# Substitutions in a minibinder against a fungal Fido domain protein

The target was a Fido domain-containing protein from the fungal group leotiomyceta, possibly one domain of a longer chain. Its binding site was largely helical and mixed hydrophobic side chains with charged ones.

Target sequence: MAMKTLRFLTLSRVQRLHARFVTPYVVPTQQGMLESAIHSPINLKHHGQVEDVFQLATNLAEKIMKNHAYQDGNKRTALLAADMVLKINGNYLQKVSFAEDVHNKGLADAHVAVVTNKWTAQQLGQYYNSVAAPLVRMTPDVMEYKSAVTEY

Starting binder, 82 residues: MPTREEIFEEGRRRLEEFAAENGIELTEADRELIDYITDESIELARREAERAGDPDLMDEYYDDILAGIDQVPFLKLLDDDR

Structure prediction before any mutation:
């Protein structure tokens, strides 16, 4: 049986998320660390044979948070990037905006738990799966990010 | 569809209410960010309506604009220094 084709974010798209929501000047402290984080879920799919999009999105989030590619905003960038990976593959973490979702505090606490080693990446992926829902239509933000994705 | 200024006012209101409800102190940078993201959210919706050739889609995208706006107050819960 052929492996499922999934969509992944490019370096430029993750940099755009950081620039848009954290700082308009995009100067990663360690670009190689960001590149490594972006490739990690792709490698996990191809070499680790992982097809669970929640585990792949979580792998991206964990690497962004722990590789410290940016001086500031790694947790925010990780959440935004993971959510967008889910969206370009047909899911979303929250039914509405993060601020209004009943799970918003839980999502924030879960990411802190991973950064502080109280949770594993697998636990975060299970949490993502428990709160996510199918994306029923393409929103303007998803349309913009979907225009430049890597498919594997 | 609210006017552009009404949408900006709504974004600022949501940020202040979220901060008050969560005991968050807002900075001038936060207040500048909500205006920037509001503008970007409107622009994303406008571009998609234009690409689809249907300006009436702006009315359908209003909730999506608000969803973009709401990312700013939520991200304050991720007090991320790294």
């Amino acid at each position: 049986m052929a492996m499922k084709t999934l969509r992944f974010l490019t370096l430029s798209r993750v940099q755009r998320l950081h620039a848009r929501f954290v700082t308009p000047y995009v100067v990663p402290t360690q670009q190689g660390m960001l590149e490594s984080a972006i490739h990690s879920p792709i490698n996990l799919k191809h070499h680790g044979q992982v097809e669970d999009v929640f585990q792949l999105a979580t792998n991206l989030a964990e690497k962004i948070m722990k590789n410290h590619a940016y001086q500031d905003g790694n947790k925010r960038t990780a959440l935004l990037a993971a959510d967008m990976v889910l969206k370009i593959n047909g899911n979303y973490l929250q039914k509405v905006s993060f601020a209004e979702d009943v799970h918003n505090k839980g999502l924030a606490d879960a990411h802190v738990a991973v950064v502080t080693n109280k949770w594993t990446a697998q636990q975060l992926g299970q949490y993502y799966n428990s709160v996510a829902a199918p994306l029923v239509r393409m929103t303007p933000d998803v349309m913009e990010y979907k225009s430049a994705v890597t498919e594997y | 569809m609210p006017t552009r200024e009404e949408i900006f006012e709504e974004g600022r209101r949501r940020l202040e209410e979220f901060a008050a409800e969560n005991g968050i102190e807002l900075t001038e940078a936060d207040r500048e960010l909500i205006d920037y993201i509001t503008d970007e959210s409107i622009e994303l919706a406008r571009r998609e309506a234009e690409r689809a050739g249907d300006p009436d889609l702006m009315d359908e995208y209003y909730d999506d604009i608000l969803a973009g706006i709401d990312q700013v107050p939520f991200l304050k819960l991720l007090d991320d220094d790294r």

The binder met the target mainly through helices 2 and 3. Each design was made from the best design so far. All structures and effects on binding were a prediction model's estimates, presumably reasonable but never measured.

## Glutamine 71 to leucine

Binder Gln71, in helix 3, lay against target Phe21 and Phe98. With leucine there, the target was predicted to be held more tightly, and the substitution was kept. Leucine retained these neighbors and added target Leu80, probably suiting the hydrophobic patch better than a polar amide had.

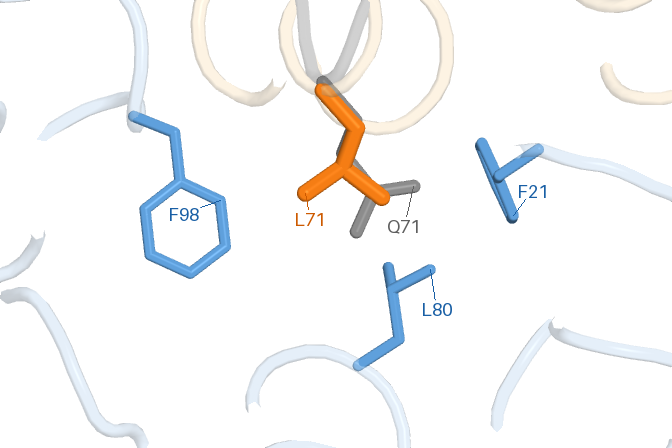
Glutamine 71 (gray) to leucine (orange), with target Phe21, Leu80 and Phe98 in blue. In every panel, a dashed line is a polar contact in that particular model; the discussion ignores those that don't recur across predictions.

## Aspartate 70 to glutamate and phenylalanine 74 to isoleucine

In helix 3, binder Asp70 hydrogen-bonded to target Ser97, while binder Phe74 touched target Leu79, Phe98, Asn104 and Leu107. Modeling suggested that the pair cost affinity, and it was dropped. Glutamate lost the hydrogen bond and isoleucine missed Phe98; either could have been responsible.

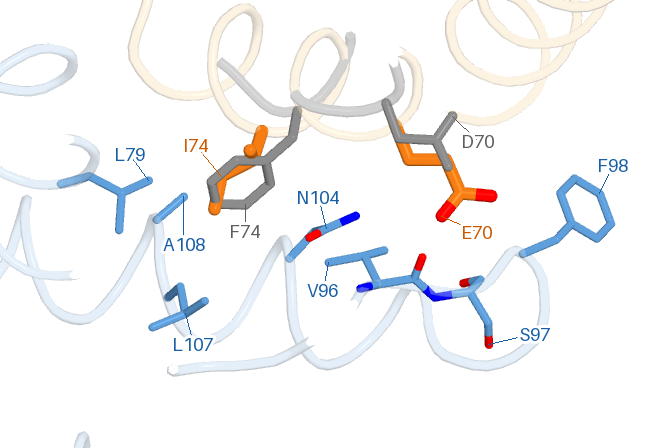
Aspartate 70 to glutamate and phenylalanine 74 to isoleucine, with target Leu79, Ser97 and Phe98.

## Isoleucine 37 to histidine

Binder Ile37, in helix 2, rested on target Arg20 and Phe21. Predicted affinity went down with histidine, so isoleucine stayed. Histidine touched only Phe21, its flat, polar ring perhaps fitting poorly along the arginine.

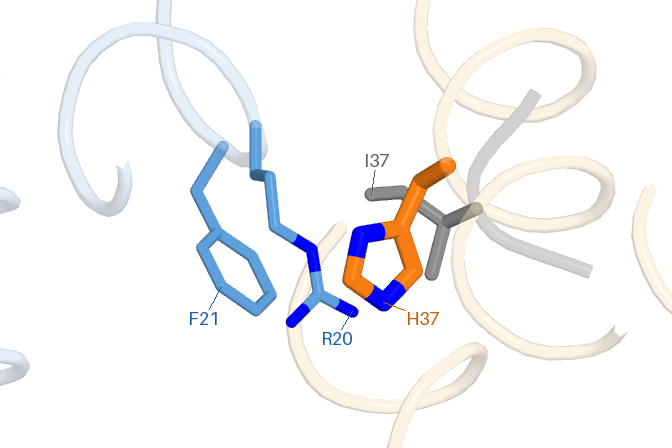
Isoleucine 37 to histidine, with target Arg20 and Phe21.

## Tyrosine 61 to arginine

Binder Tyr61, in helix 3, leaned on target Pro140. Arginine weakened the modeled interaction and was rejected. It left the proline and lay against target Arg137, probably trading favorable ring packing for repulsion between positive charges.

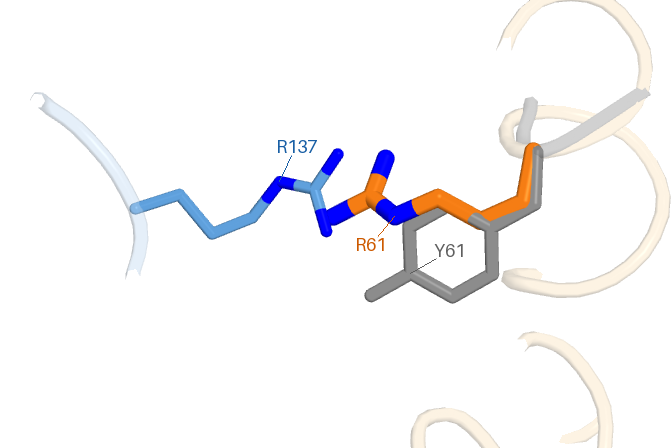
Tyrosine 61 to arginine near target Arg137, with the old binder overlaid on the new pose.

## Glycine 68 to glutamine

Binder Gly68, in helix 3, only grazed target Phe21. The glutamine variant was a keeper, predicted to bind better. Its side chain met target Asp141 and hydrogen-bonded to it, a likely source of the gain. Replacing flexible glycine may also have steadied the helix.

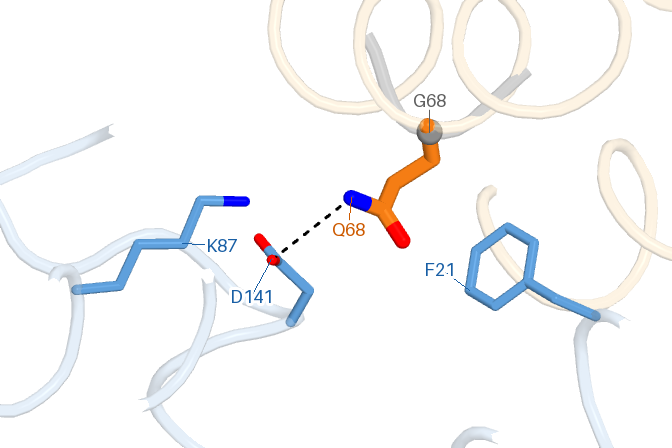
Glycine 68 to glutamine, with target Phe21, Lys87 and Asp141.

## Leucine 78 to tryptophan

Binder Leu78, at the end of helix 3, sat among target Lys75, Arg76, Leu79 and Ala108. With tryptophan, the target was expected to be held far more weakly, so leucine remained. Tryptophan also reached target Leu107 and His111, but binder Leu77 came off target Ala108. The bulky ring may have disturbed the surrounding fit despite its wider reach.

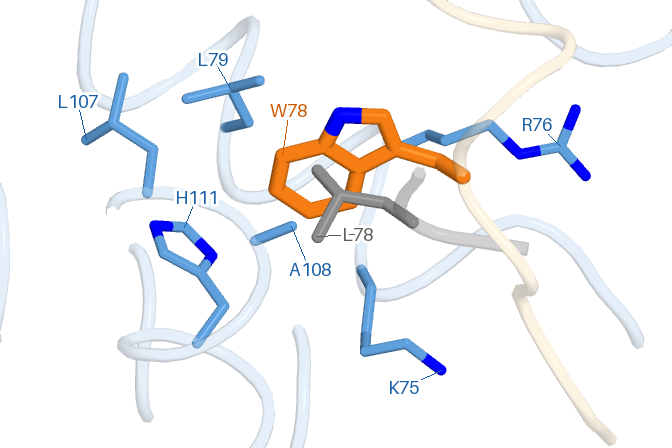
Leucine 78 to tryptophan, with target Lys75, Arg76, Leu79, Leu107, Ala108 and His111.

## Glutamate 21 to lysine and alanine 67 to arginine

Neither binder Glu21, in helix 1, nor Ala67, in helix 3, touched the target consistently. Modeling suggested that the binder gained affinity, and both substitutions were carried forward. Arginine lay against target Tyr92 and Gln94, with hydrogen bonds to the latter involving backbone atoms, while lysine merely brushed target Ala99. The contacts pointed toward arginine, but neither change was tested alone.

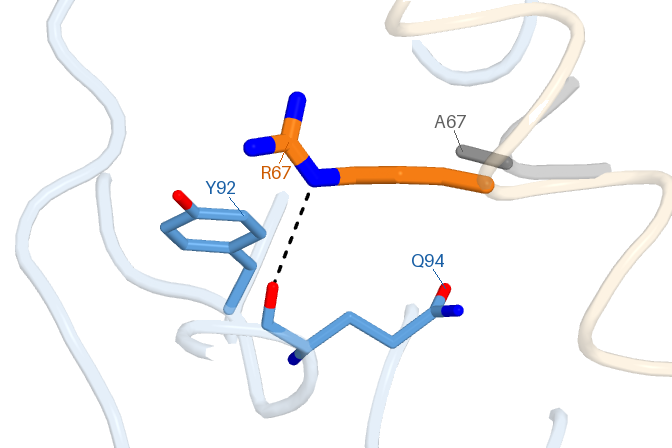
Alanine 67 to arginine, with target Tyr92 and Gln94.

## Leucine 78 to tyrosine

Binder Leu78 now touched target His111 as well as its earlier neighbors. Computed affinity fell with tyrosine, which was discarded. The ring kept the same partners, but binder Leu77 again left target Ala108, and binder Asp79 lost a salt bridge to target Arg76. Aromatic bulk seemed to unsettle the neighbors.

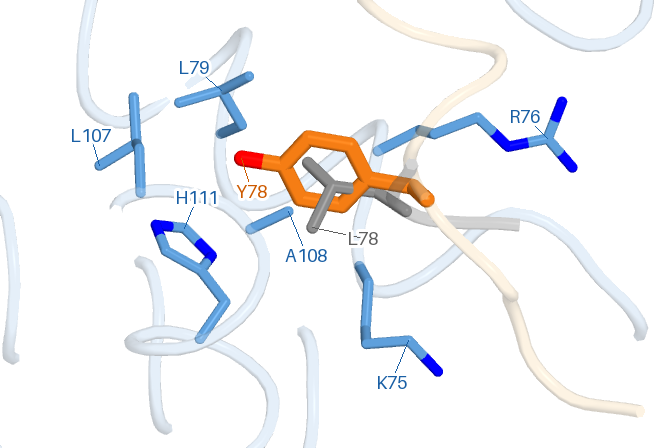
Leucine 78 to tyrosine, with target Lys75, Arg76, Leu79, Ala108 and His111.

## Alanine 29 to arginine

Binder Ala29, in helix 2, had no lasting target contact. Arginine left the predicted interaction about the same and was not kept. It only skimmed target Val22 and Thr23, probably too lightly to matter.

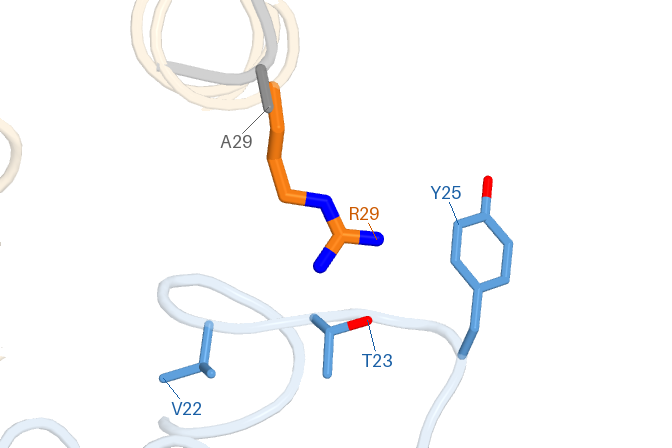
Alanine 29 to arginine, with target Val22, Thr23 and Tyr25.

## Glutamate 43 to aspartate

Binder Glu43, in helix 2, lay outside the interface. The aspartate variant brought no clear predicted gain or loss and was set aside. It preserved the charge and likewise found no target partner.

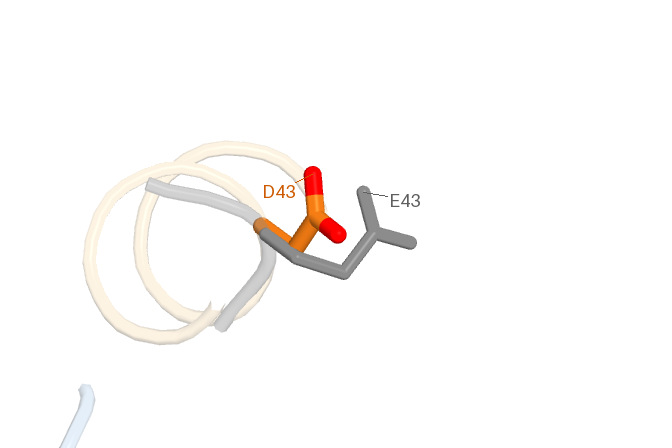
Glutamate 43 to aspartate, with no target residue near enough to draw.

## Proline 73 to alanine

Binder Pro73, in helix 3, also lacked a regular partner. With alanine, the target was expected to be held about equally tightly, so proline stayed. Alanine remained off the interface. Binder Val72 gained contact with target Phe21 while binder Arg67 lost its hydrogen bonds to target Gln94, changes that may have offset each other.

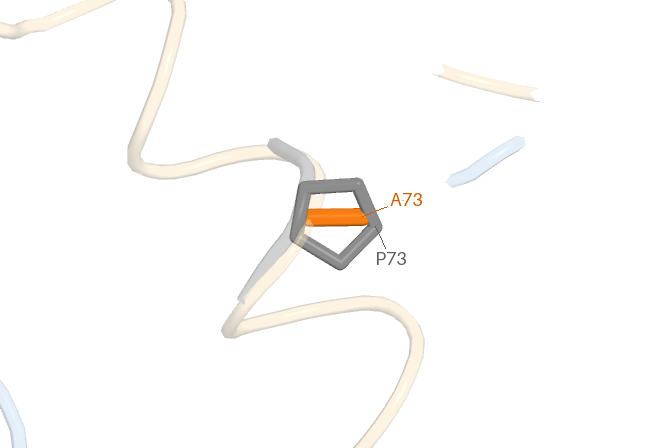
Proline 73 to alanine, with no target residue near enough to draw.

## Leucine 71 to tyrosine

Binder Leu71 now contacted target Phe21, Gln94 and Phe98. Modeling suggested that affinity was roughly retained with tyrosine, and leucine stayed. Tyrosine touched target Phe21, Leu80 and Phe98 and hydrogen-bonded to target Asp83 and Lys87. Its ring apparently served the hydrophobic patch, while the new bonds may only have repaid the cost of shedding water.

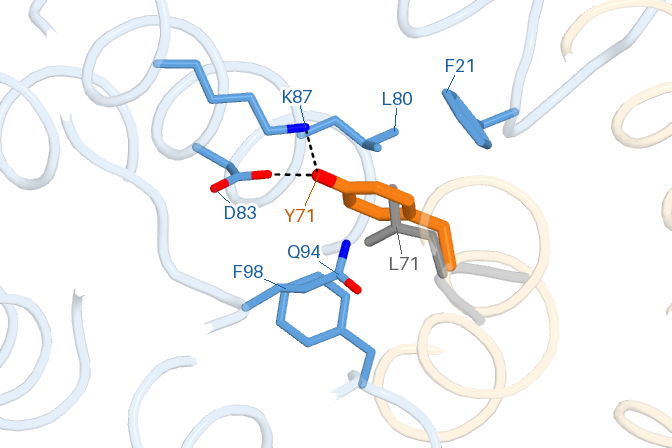
Leucine 71 to tyrosine, with target Phe21, Leu80, Asp83, Lys87 and Phe98.

## Alanine 29 to arginine and isoleucine 37 to alanine

Binder Ala29 stood clear of the target, whereas Ile37 touched target Arg20 and Phe21. Predicted affinity dropped, and the pair was rejected. Arginine grazed target Thr23 and Tyr25, and alanine kept only Phe21. Because the arginine alone had been neutral, trimming isoleucine was the likely cause; like histidine, alanine missed Arg20.

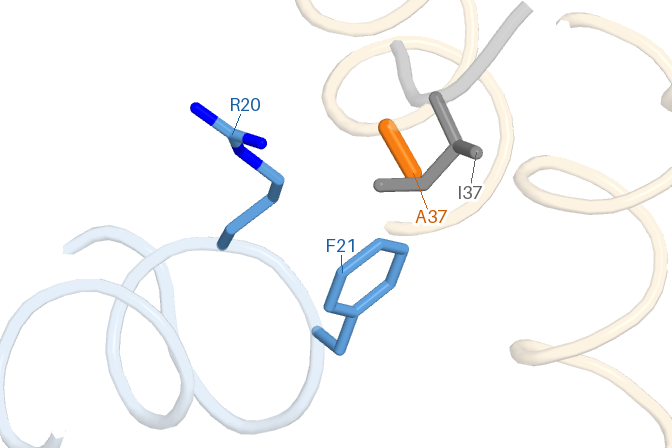
Isoleucine 37 to alanine, with target Arg20 and Phe21.

## Aspartate 64 to glutamate

Binder Asp64, in helix 3, formed a salt bridge with target Arg137 and touched target Thr139 and Pro140. Glutamate weakened the computed interaction and was dropped. Its salt bridge went to target Lys87 instead, and it approached the negative target Asp141. One extra methylene probably misplaced the charge.

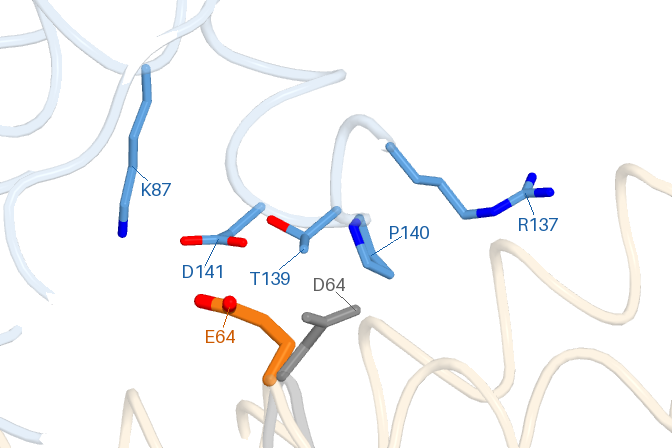
Aspartate 64 to glutamate, with target Lys87, Arg137 and Asp141.

## Leucine 44 to alanine and leucine 78 to serine

Binder Leu44, in helix 2, now lightly touched target Arg20, Pro140, Asp141 and Glu144, while binder Leu78 occupied its site around target Leu79. This variant was one to drop, predicted to bind far worse. Alanine only brushed Pro140, and serine scarcely reached target Lys75 and Arg76. Lost packing at position 78 was a plausible cause, though the effects could not be separated.

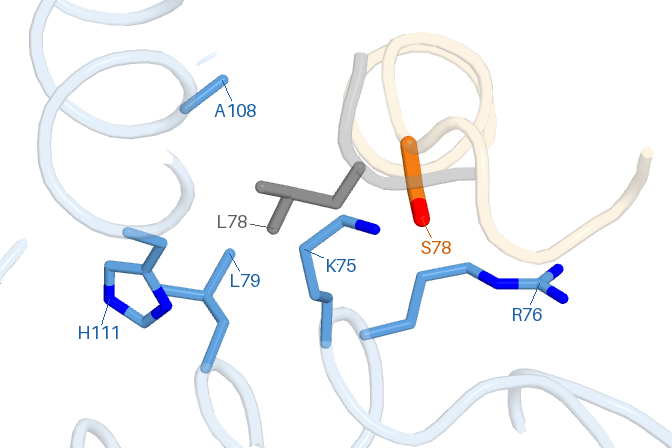
Leucine 78 to serine, with target Lys75, Arg76, Leu79, Ala108 and His111.

## Leucine 33 to alanine and leucine 75 to methionine

Binder Leu33, in helix 2, grazed target Arg20 and Phe21; binder Leu75, in helix 3, pressed against target Phe21, Arg76 and Leu80. With both replaced, the target was predicted to be held more weakly, so the leucines stayed. Alanine lost contact, and methionine exchanged Phe21 for target Leu79. Together they may have left Phe21 less well covered.

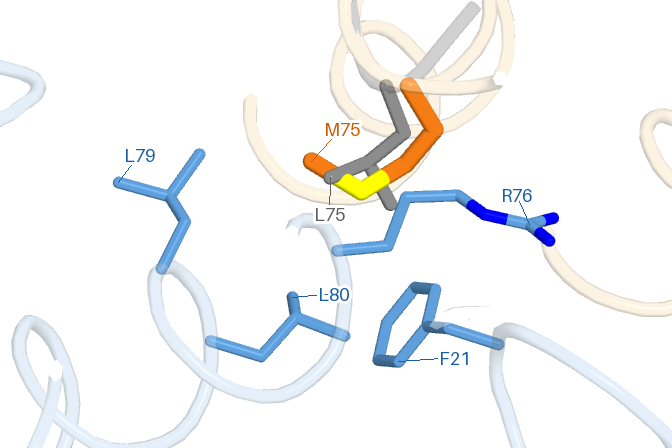
Leucine 75 to methionine, with target Phe21, Arg76, Leu79 and Leu80.

## Arginine 51 to tryptophan

Binder Arg51, in helix 2, just reached target Met143. Modeling suggested similar affinity with tryptophan, which was not adopted. The ring found no stable contact, so this position probably contributed little.

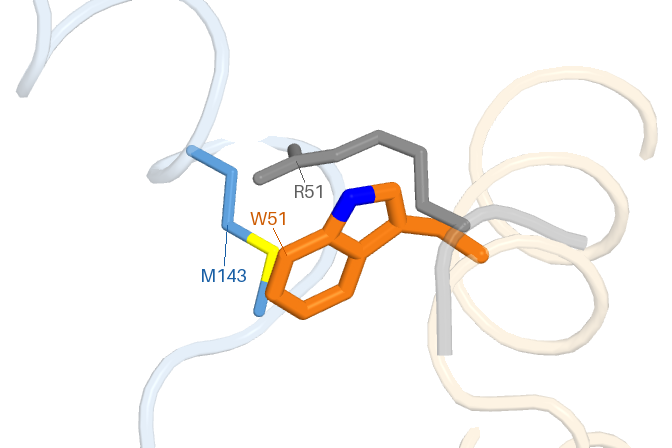
Arginine 51 to tryptophan, with target Met143.

## Phenylalanine 18 to leucine

Binder Phe18, in helix 1, rested against target Asn104. Computed affinity declined with leucine, and phenylalanine remained. Leucine only skimmed target Ala99 and Asn104, and binder Leu77 lost target Ala108. The larger ring may have both spanned the gap and supported helix 3.

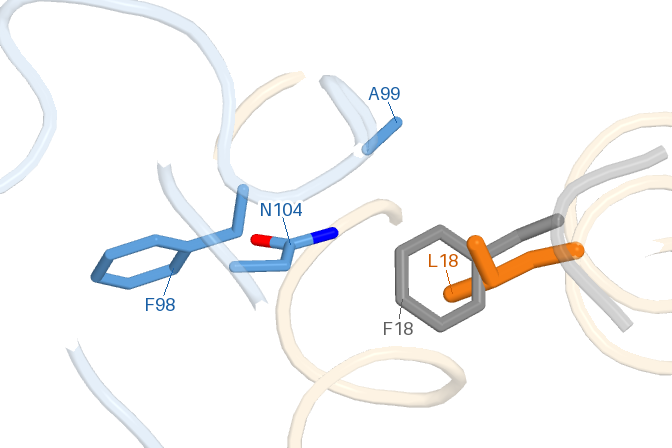
Phenylalanine 18 to leucine, with target Phe98, Ala99 and Asn104.

## Leucine 78 to proline

Binder Leu78 still lay among target Lys75, Arg76, Leu79, Ala108 and His111. Proline greatly weakened the predicted interaction and was rejected. It held none of those contacts and, lacking a backbone amide hydrogen, may also have distorted the helix end.

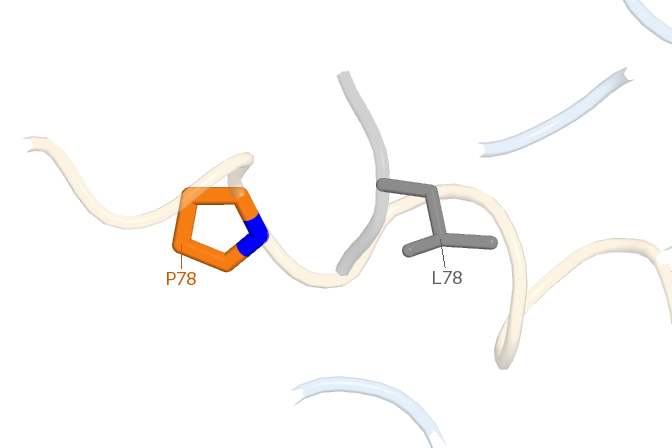
Leucine 78 to proline, with the old binder overlaid on the new pose and no target residue near enough to draw.

## The resulting design

The best design overall carried glutamate 21 to lysine, alanine 67 to arginine, glycine 68 to glutamine and glutamine 71 to leucine. It was predicted to bind far better than the starting binder, and its interface was modeled with confidence.

Final sequence: MPTREEIFEEGRRRLEEFAAKNGIELTEADRELIDYITDESIELARREAERAGDPDLMDEYYDDILRQIDLVPFLKLLDDDR

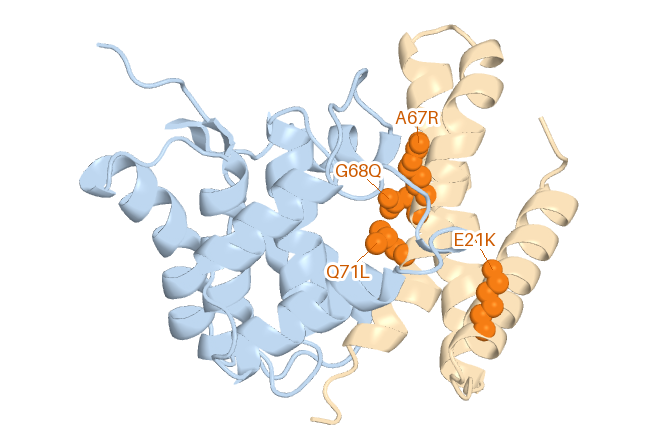
The final complex, with the target pale blue, the binder pale orange and the substituted side chains as orange spheres.

## What this target wants from a binder

The predictions favored a hydrophobic face on binder helix 3, with Leu71, Phe74, Leu75 and Leu78 covering target Phe21, Leu79, Leu80, Phe98 and Ala108. Position 71 accepted leucine or tyrosine, whereas position 78 favored leucine over every replacement tried. From the other helices, the models preferred binder Ile37 against target Arg20 and Phe21, and binder Phe18 against target Asn104.

Around that face, they favored a short acid at binder position 64 for target Arg137, tyrosine at 61 for target Pro140, and glutamine at 68 for target Asp141. Arginine at 67, beside target Tyr92 and Gln94, was favored in company with lysine at 21.

The predictions argued against large aromatics or proline at binder position 78, histidine or alanine at 37, and charges placed beside like charges at target Arg137 or Asp141. Paired substitutions that disturbed binder Asp70 and Phe74, Leu33 and Leu75, or Leu44 and Leu78 were also disfavored. Those tried at the peripheral positions 29, 43, 51 and 73 made little predicted difference on their own.